Designing a minibinder against a deazaflavin-dependent nitroreductase

Our target is a deazaflavin-dependent nitroreductase from Actinomycetes, and our binder is a helical miniprotein of 68 residues.

The target sequence: MTTEQRNALNQQVIDQFREQGGTGPIGEMMHADRMVLLTHTGARTGTRRTTPMGFWRLDGDRVCVVASNMGAVHAPDWYHNVVAHPEVTVELGAERYAATAVPVTGAERDRLWAELLTAAPFFADHEKQAGRTIPLVELRRRP

The starting binder: MTKKEKIKKALKKIEKDIEMELDFILFFILEYGESDDDEDEEEVIERAKKKYFKLMIKLKIVRWLLKQ

Structure prediction before any mutation:
Amino acid sequence: MTTEQRNALNQQVIDQFREQGGTGPIGEMMHADRMVLLTHTGARTGTRRTTPMGFWRLDGDRVCVVASNMGAVHAPDWYHNVVAHPEVTVELGAERYAATAVPVTGAERDRLWAELLTAAPFFADHEKQAGRTIPLVELRRRP
Amino acid sequence: MTKKEKIKKALKKIEKDIEMELDFILFFILEYGESDDDEDEEEVIERAKKKYFKLMIKLKIVRWLLKQ
């Protein structure tokens, strides 16, 4: 699959998510209910990009995304983008809102990570493979 | 809860865990499609595709077991 093919599929997922109001099935394998659309600014380029990604509600209702990069040694580009430019736009269900991307650190990160692993145990494998602490990022709603 | 009910509950948990990981792999592959950058993405993408394949086989087996 070429980069152009992946970009086209990405846009199709985004379009479908928006058409369905962020609920229901997308294709055979994806569900809009299990993803957010994150609009973030390239750390080097300044170009805005919208990326579909899985999310988890932790500690009640804190919306979090996980920068595991499938256990690769380096974090994904979107993580570096939100560290450089923490003001993002989140689309979740039928809502679209401004948010601040806040990496969770220390004991609070460890507590939320343990909760995450009950819902998504495969992240433990990613952390072992990466040999690093996987960033957990809260998408904190802004008024 | 009976032994049979505990086994079914465990299999449903495994099914959901696999489905969630498959979703994550698809999002990961889509994410990698737009970089201004280049390149050792081929190895990372190929590992993701292999993992996807193995998980699909495992999912089919788990779903078959749930039907029994």

The site on the target combines methionines, including M29, M30, M35, M53 and M70, with the aromatic residues W56, W78, F122 and F123. Polar residues such as R6, N7, R34 and R49 also line it. The binder meets this surface with its first helix and the loop that follows.

Every structure here is computed, and every verdict on binding comes from a prediction about the interface, with nothing measured. Substitutions always belong to the binder, and each round is compared with the reference, the best design so far.

We begin with L22I, at a helix leucine that rests against the target's M29. Introduced into this binder, it has no predicted effect on binding. Isoleucine reaches the same methionine, which suggests that the exact shape of this side chain matters little.

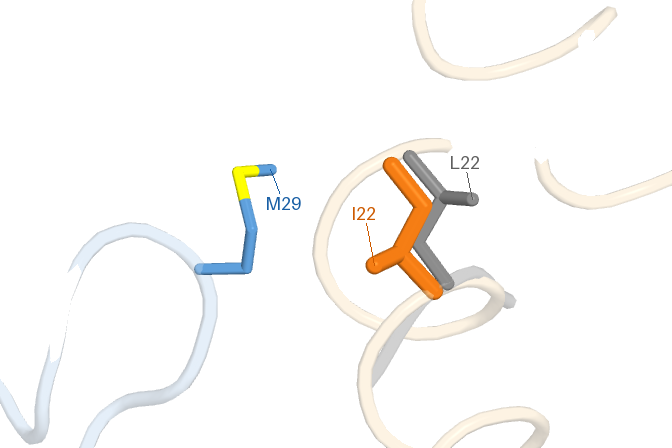
L22I beside the target's M29, with the old side chain in gray, the new one in orange and target residues in blue. Here and below, any dashes link polar atoms that lie close in one sampled model; only those that persist from model to model count as bonds in the text.

E21K reverses the charge of a helix residue lying against the target's F122. Predicted binding stays level. Lysine lies against the same ring, so the contact probably uses the hydrocarbon stretch that both side chains share.

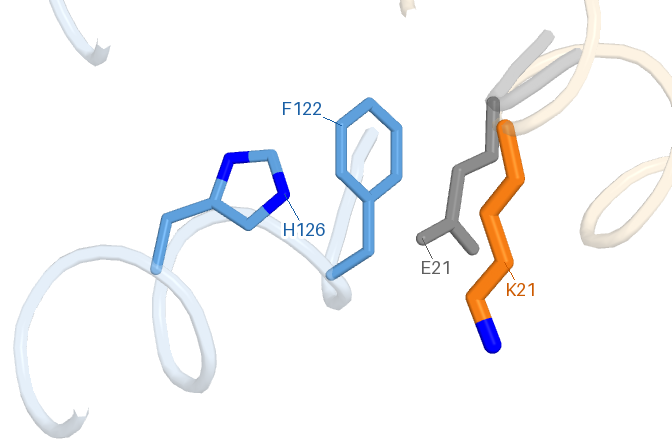
E21K with the target's F122 and H126.

Next comes E21D/I25M/F27W. In the reference, E21 touches the target's F122, I25 touches M70, and F27 sits among M30, M35, M53 and G54. The variant's predicted binding falls far below the reference, and no reliable bound arrangement emerges. Tryptophan may be too large for that pocket, but we cannot separate it from the other substitutions.

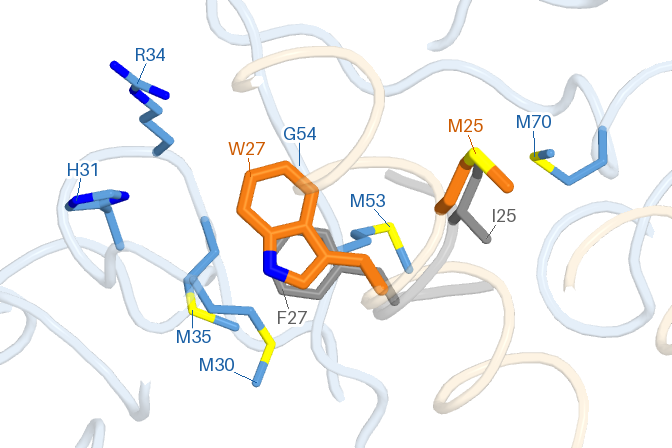
F27W and I25M amid the target's M30, M35, M53, G54 and M70.

G33V adds a side chain to a loop glycine whose backbone hydrogen bonds to the target's N7. Following this substitution, modelled binding is unaltered. Valine leans on the target's T3 and R6 while the bond to N7 disappears, perhaps an even trade.

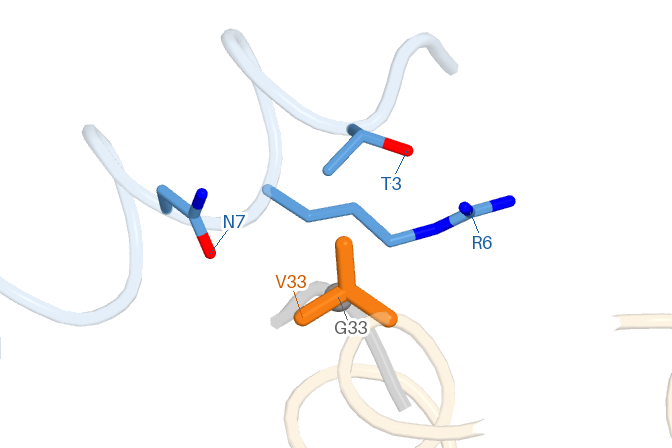
G33V near the target's T3, R6 and N7.

Now consider E21F/F24W/E34K. Besides E21 at the target's F122, this involves F24, nestled against M70, F122, F123 and H126, and the loop residue E34, whose backbone bonds to N7. Predicted affinity after these substitutions is reduced, and the model cannot place the binder with confidence. Crowding by the larger rings near F122 is plausible, though no single substitution can be blamed.

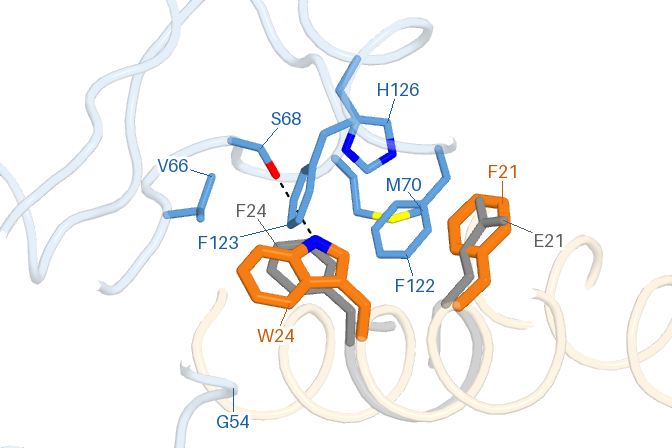
F24W and E21F with the target's M70, F122, F123 and H126.

F27Y adds a hydroxyl to the ring among the target's M30, M35, M53 and G54. The substitution leaves predicted binding where it was. Tyrosine keeps those neighbors, touches the target's R34 and hydrogen bonds to the backbone of H31. The pocket seems to accept the hydroxyl without rewarding it.

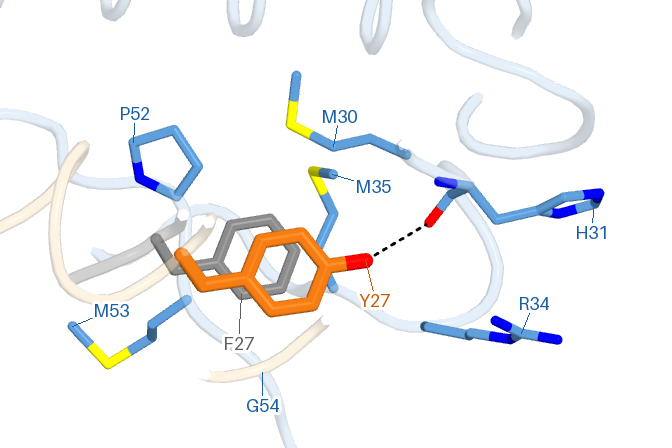
F27Y among the target's M30, H31, R34, M35, M53 and G54.

E31K changes a helix glutamate that lies against the target's T51 and W78 and hydrogen bonds to the latter. Computed binding holds steady. Lysine touches both residues without making the bond, so a long, flexible chain may be enough here.

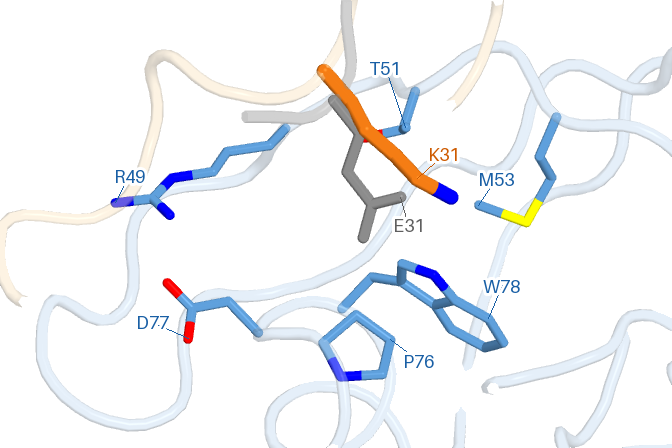
E31K with the target's R49, T51 and W78.

L22A shortens the leucine that rests on the target's M29. This variant's predicted binding parallels the reference. Alanine makes no lasting contact with the target, so the leucine's contact appears dispensable.

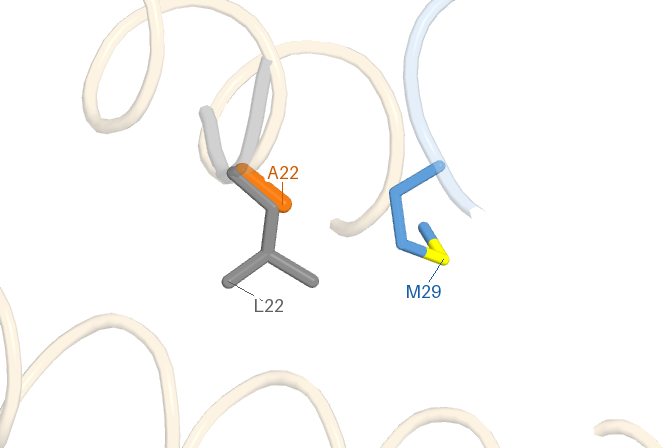
L22A opposite the target's M29.

S35Y replaces a loop serine that hydrogen bonds to the target's D77. Afterward, modelled binding is unchanged. Tyrosine lies against D77 instead, and the binder loop loses its backbone bonds to the target's N7. Apparently these polar contacts can be exchanged at little cost.

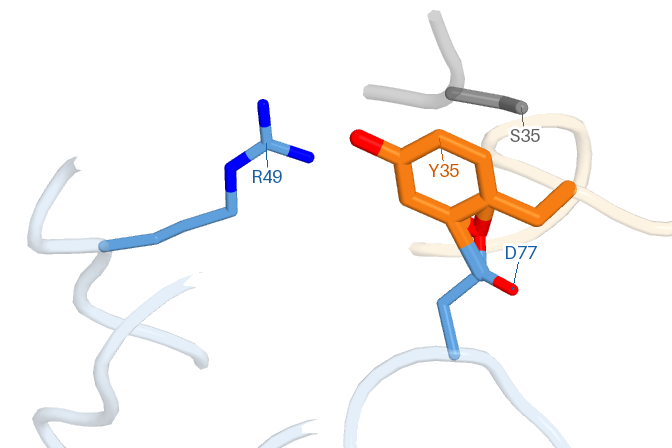
S35Y near the target's R49 and D77, with the old binder laid onto the new pose.

In K13R/E19G/E34R, the original K13 bonds to the backbone of the target's T118, E19 grazes the target's R34, and E34 bonds through its backbone to N7. Expected affinity is about the same. The new arginines bond to those same partners, although the one at position 34 brings like charge close to the target's R49. Either the effects are small or they cancel. Our reference is still the starting design.

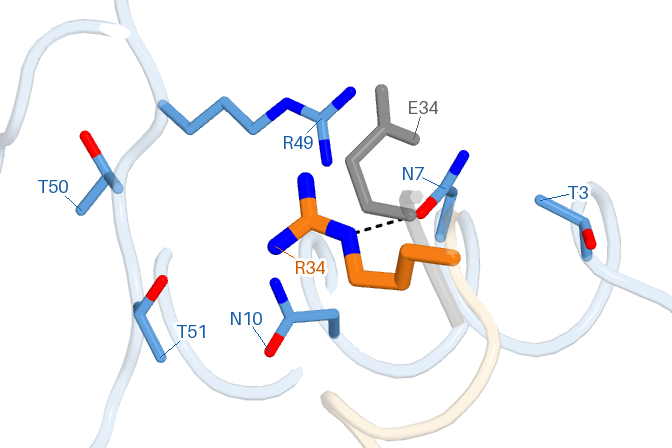
E34R with the target's N7, N10 and R49.

D17S/M20G/D40N alters two helix residues, D17 against the target's P121 and M20 against W56, along with a loop aspartate that has no steady target contact. Together, these substitutions improve predicted binding, and all are carried into the new reference. Serine still touches P121, glycine leaves W56 and just brushes F122, and asparagine makes no lasting contact. Elsewhere, the binder's F27 gains the target's P52, the backbone of I29 bonds to R6, and E31 forms a salt bridge with R49. Less bulk may let the helix settle differently, or less negative charge may help, but the credit belongs to the set.

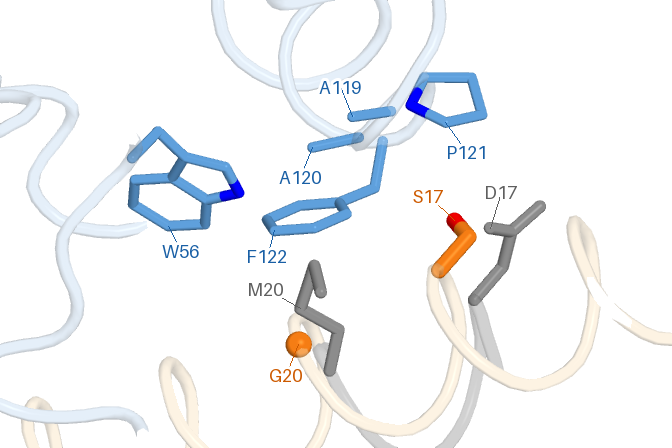
D17S and M20G facing the target's W56, P121 and F122.

Y32F removes the hydroxyl from a loop tyrosine that now only skims the target's R6. Predicted binding drops, so we keep tyrosine. Phenylalanine skims R6 in the same way, while the salt bridge from the binder's E31 to the target's R49 is lost. The local contacts do not explain the drop.

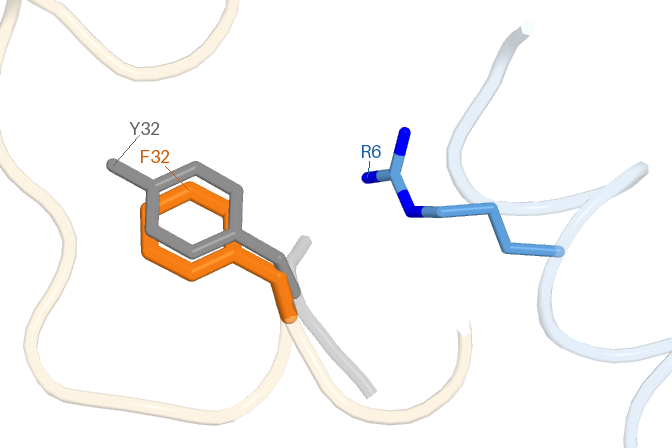
Y32F beside the target's R6.

Take E19D/I29G/E31F. Here E19 grazes the target's R34, the backbone of I29 bonds to R6, and E31 touches T51 and pairs with R49. The variant is predicted to underperform the reference by a wide margin, with no dependable bound structure. Glycine could weaken the helix, and a rigid ring may fit poorly where glutamate and lysine were both accepted, but the causes are entangled.

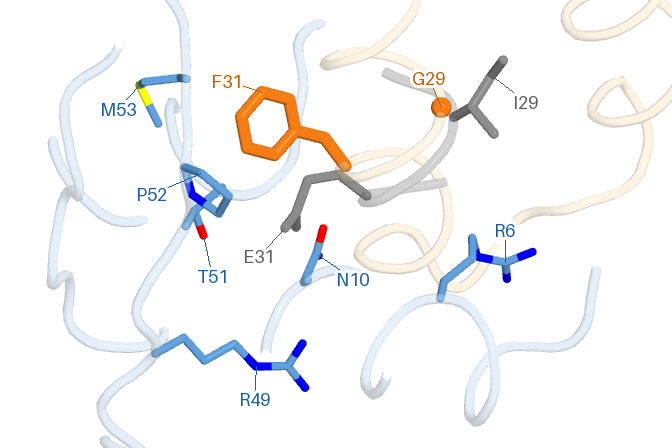
E31F and I29G with the target's R6, N10, R49 and T51.

D23Y replaces the helix aspartate that forms a salt bridge with the target's R34. Following this substitution, modelled binding is sharply reduced, and the binder has no convincing placement. Because this is a single substitution, we can infer that position 23 is sensitive, through loss of the charge pair, the bulk of tyrosine, or both.

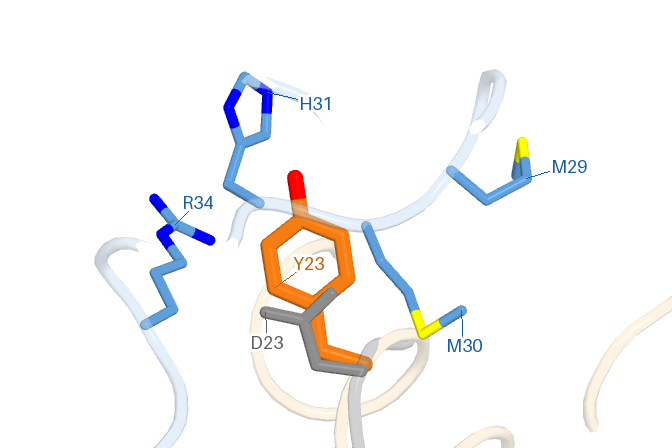
D23Y with the target's M29, M30, H31 and R34.

L26F/F27R/E31R changes L26, against the target's M29 and M30, F27, in the methionine pocket, and E31, paired with R49. Predicted affinity is greatly reduced, and no trustworthy complex is found. Burying arginine among methionines is probably costly, and added positive charge may repel the target's R34 and R49, though no substitution is tested alone.

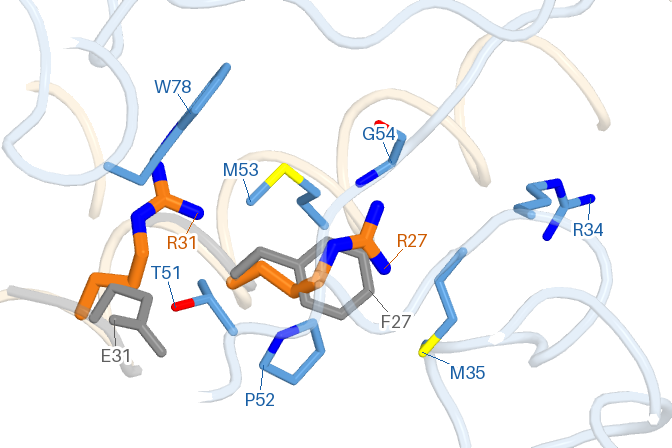
F27R and E31R near the target's R34, M35, T51, M53 and W78.

L22M returns to a helix position that, in this reference, has no steady contact with the target. The substitution improves predicted binding and joins the reference. Methionine makes no lasting contact either, and the backbone bond from the binder's I29 to the target's R6 is lost. The contacts offer no explanation for the gain.

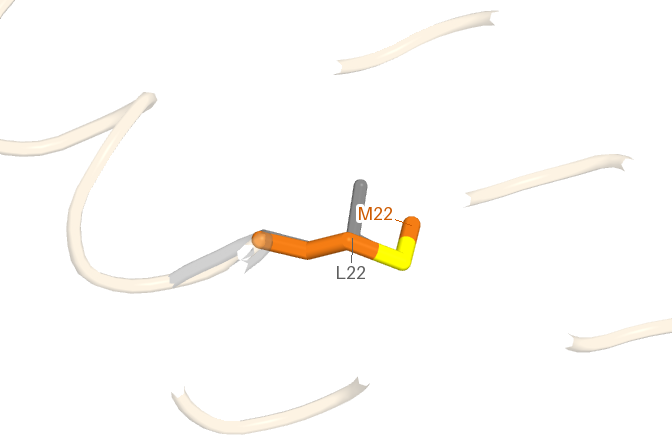
L22M, with no target residue close enough to be drawn.

F24V puts a small, branched side chain in place of the ring that touches the target's M70, F122, F123 and H126. Predicted binding rises markedly, and this variant becomes the reference. Valine touches only F122, and the binder's F27 loses contact with the target's G54. A likely reading is that the ring crowded this patch, which would also fit the poorer prediction for the variant containing F24W. More contact need not mean a better fit.

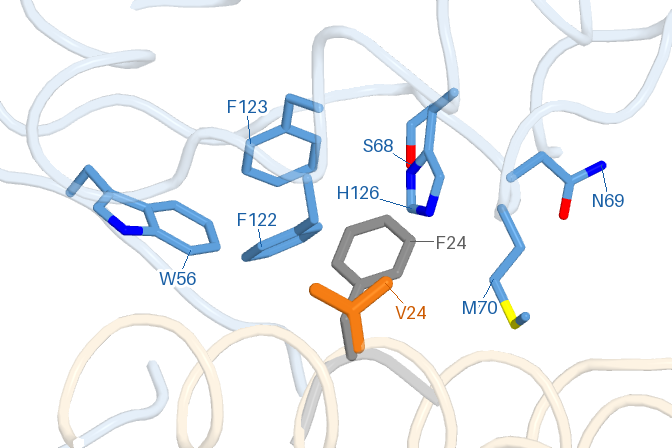
F24V with the target's M70, F122, F123 and H126.

Y32V replaces the loop tyrosine, whose backbone now bonds to the target's R6. The variant's computed binding matches the reference, so tyrosine stays. Valine only brushes R6. Neither ring nor hydroxyl seems essential in this background, which leaves the earlier drop with phenylalanine unexplained.

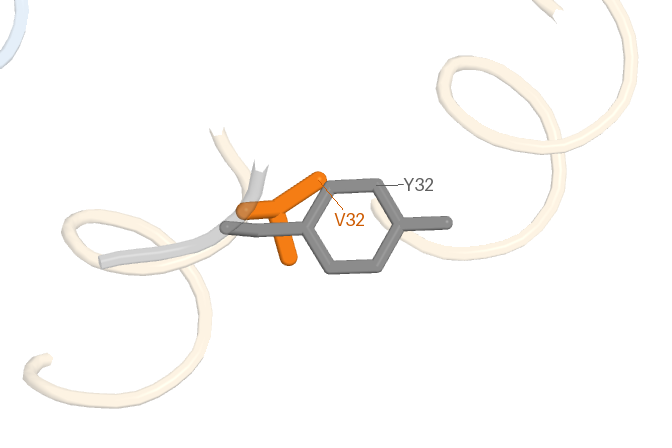
Y32V, with no target residue near enough to be drawn.

The best design overall carries D17S/M20G/L22M/F24V/D40N. Its interface is modelled with confidence, and its predicted binding is far better than that of the start.

Its sequence: MTKKEKIKKALKKIEKSIEGEMDVILFFILEYGESDDDENEEEVIERAKKKYFKLMIKLKIVRWLLKQ

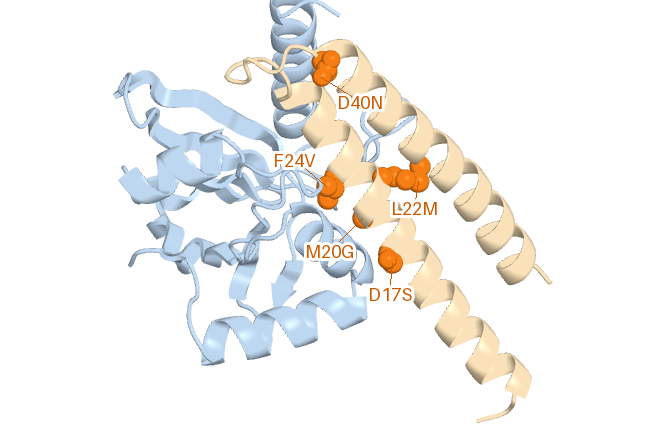
The final complex, with the target in pale blue, the binder in pale orange and side chains that differ from the start as orange spheres.

So what does this target want? The predictions favor a hydrophobic helix face laid across its methionines. The binder's F27 sits against the target's M30, M35, P52 and M53, with tyrosine an accepted alternative. Around it, I25 and F28 cover the target's M70, while L26 and L30 meet M30, although these were never varied alone. From the second helix, A48 and Y52 reach the target's M70 and M29.

Toward the target's F122 and W56, the predictions favor small side chains: valine at binder position 24 most clearly, and serine at 17 with glycine at 20 as part of a set. They favor keeping D23 paired with the target's R34, which E19 also engages in the final model. Positions 21 and 31 accept long chains of either charge, the loop tolerates several substitutions, and methionine at 22 is preferred for no visible reason.

The predictions argue against tyrosine at 23, large rings at 24 and, in the background tested, phenylalanine at 32. With less certainty, since they came in combinations, they also disfavor tryptophan or arginine at 27, glycine at 29 and phenylalanine at 31.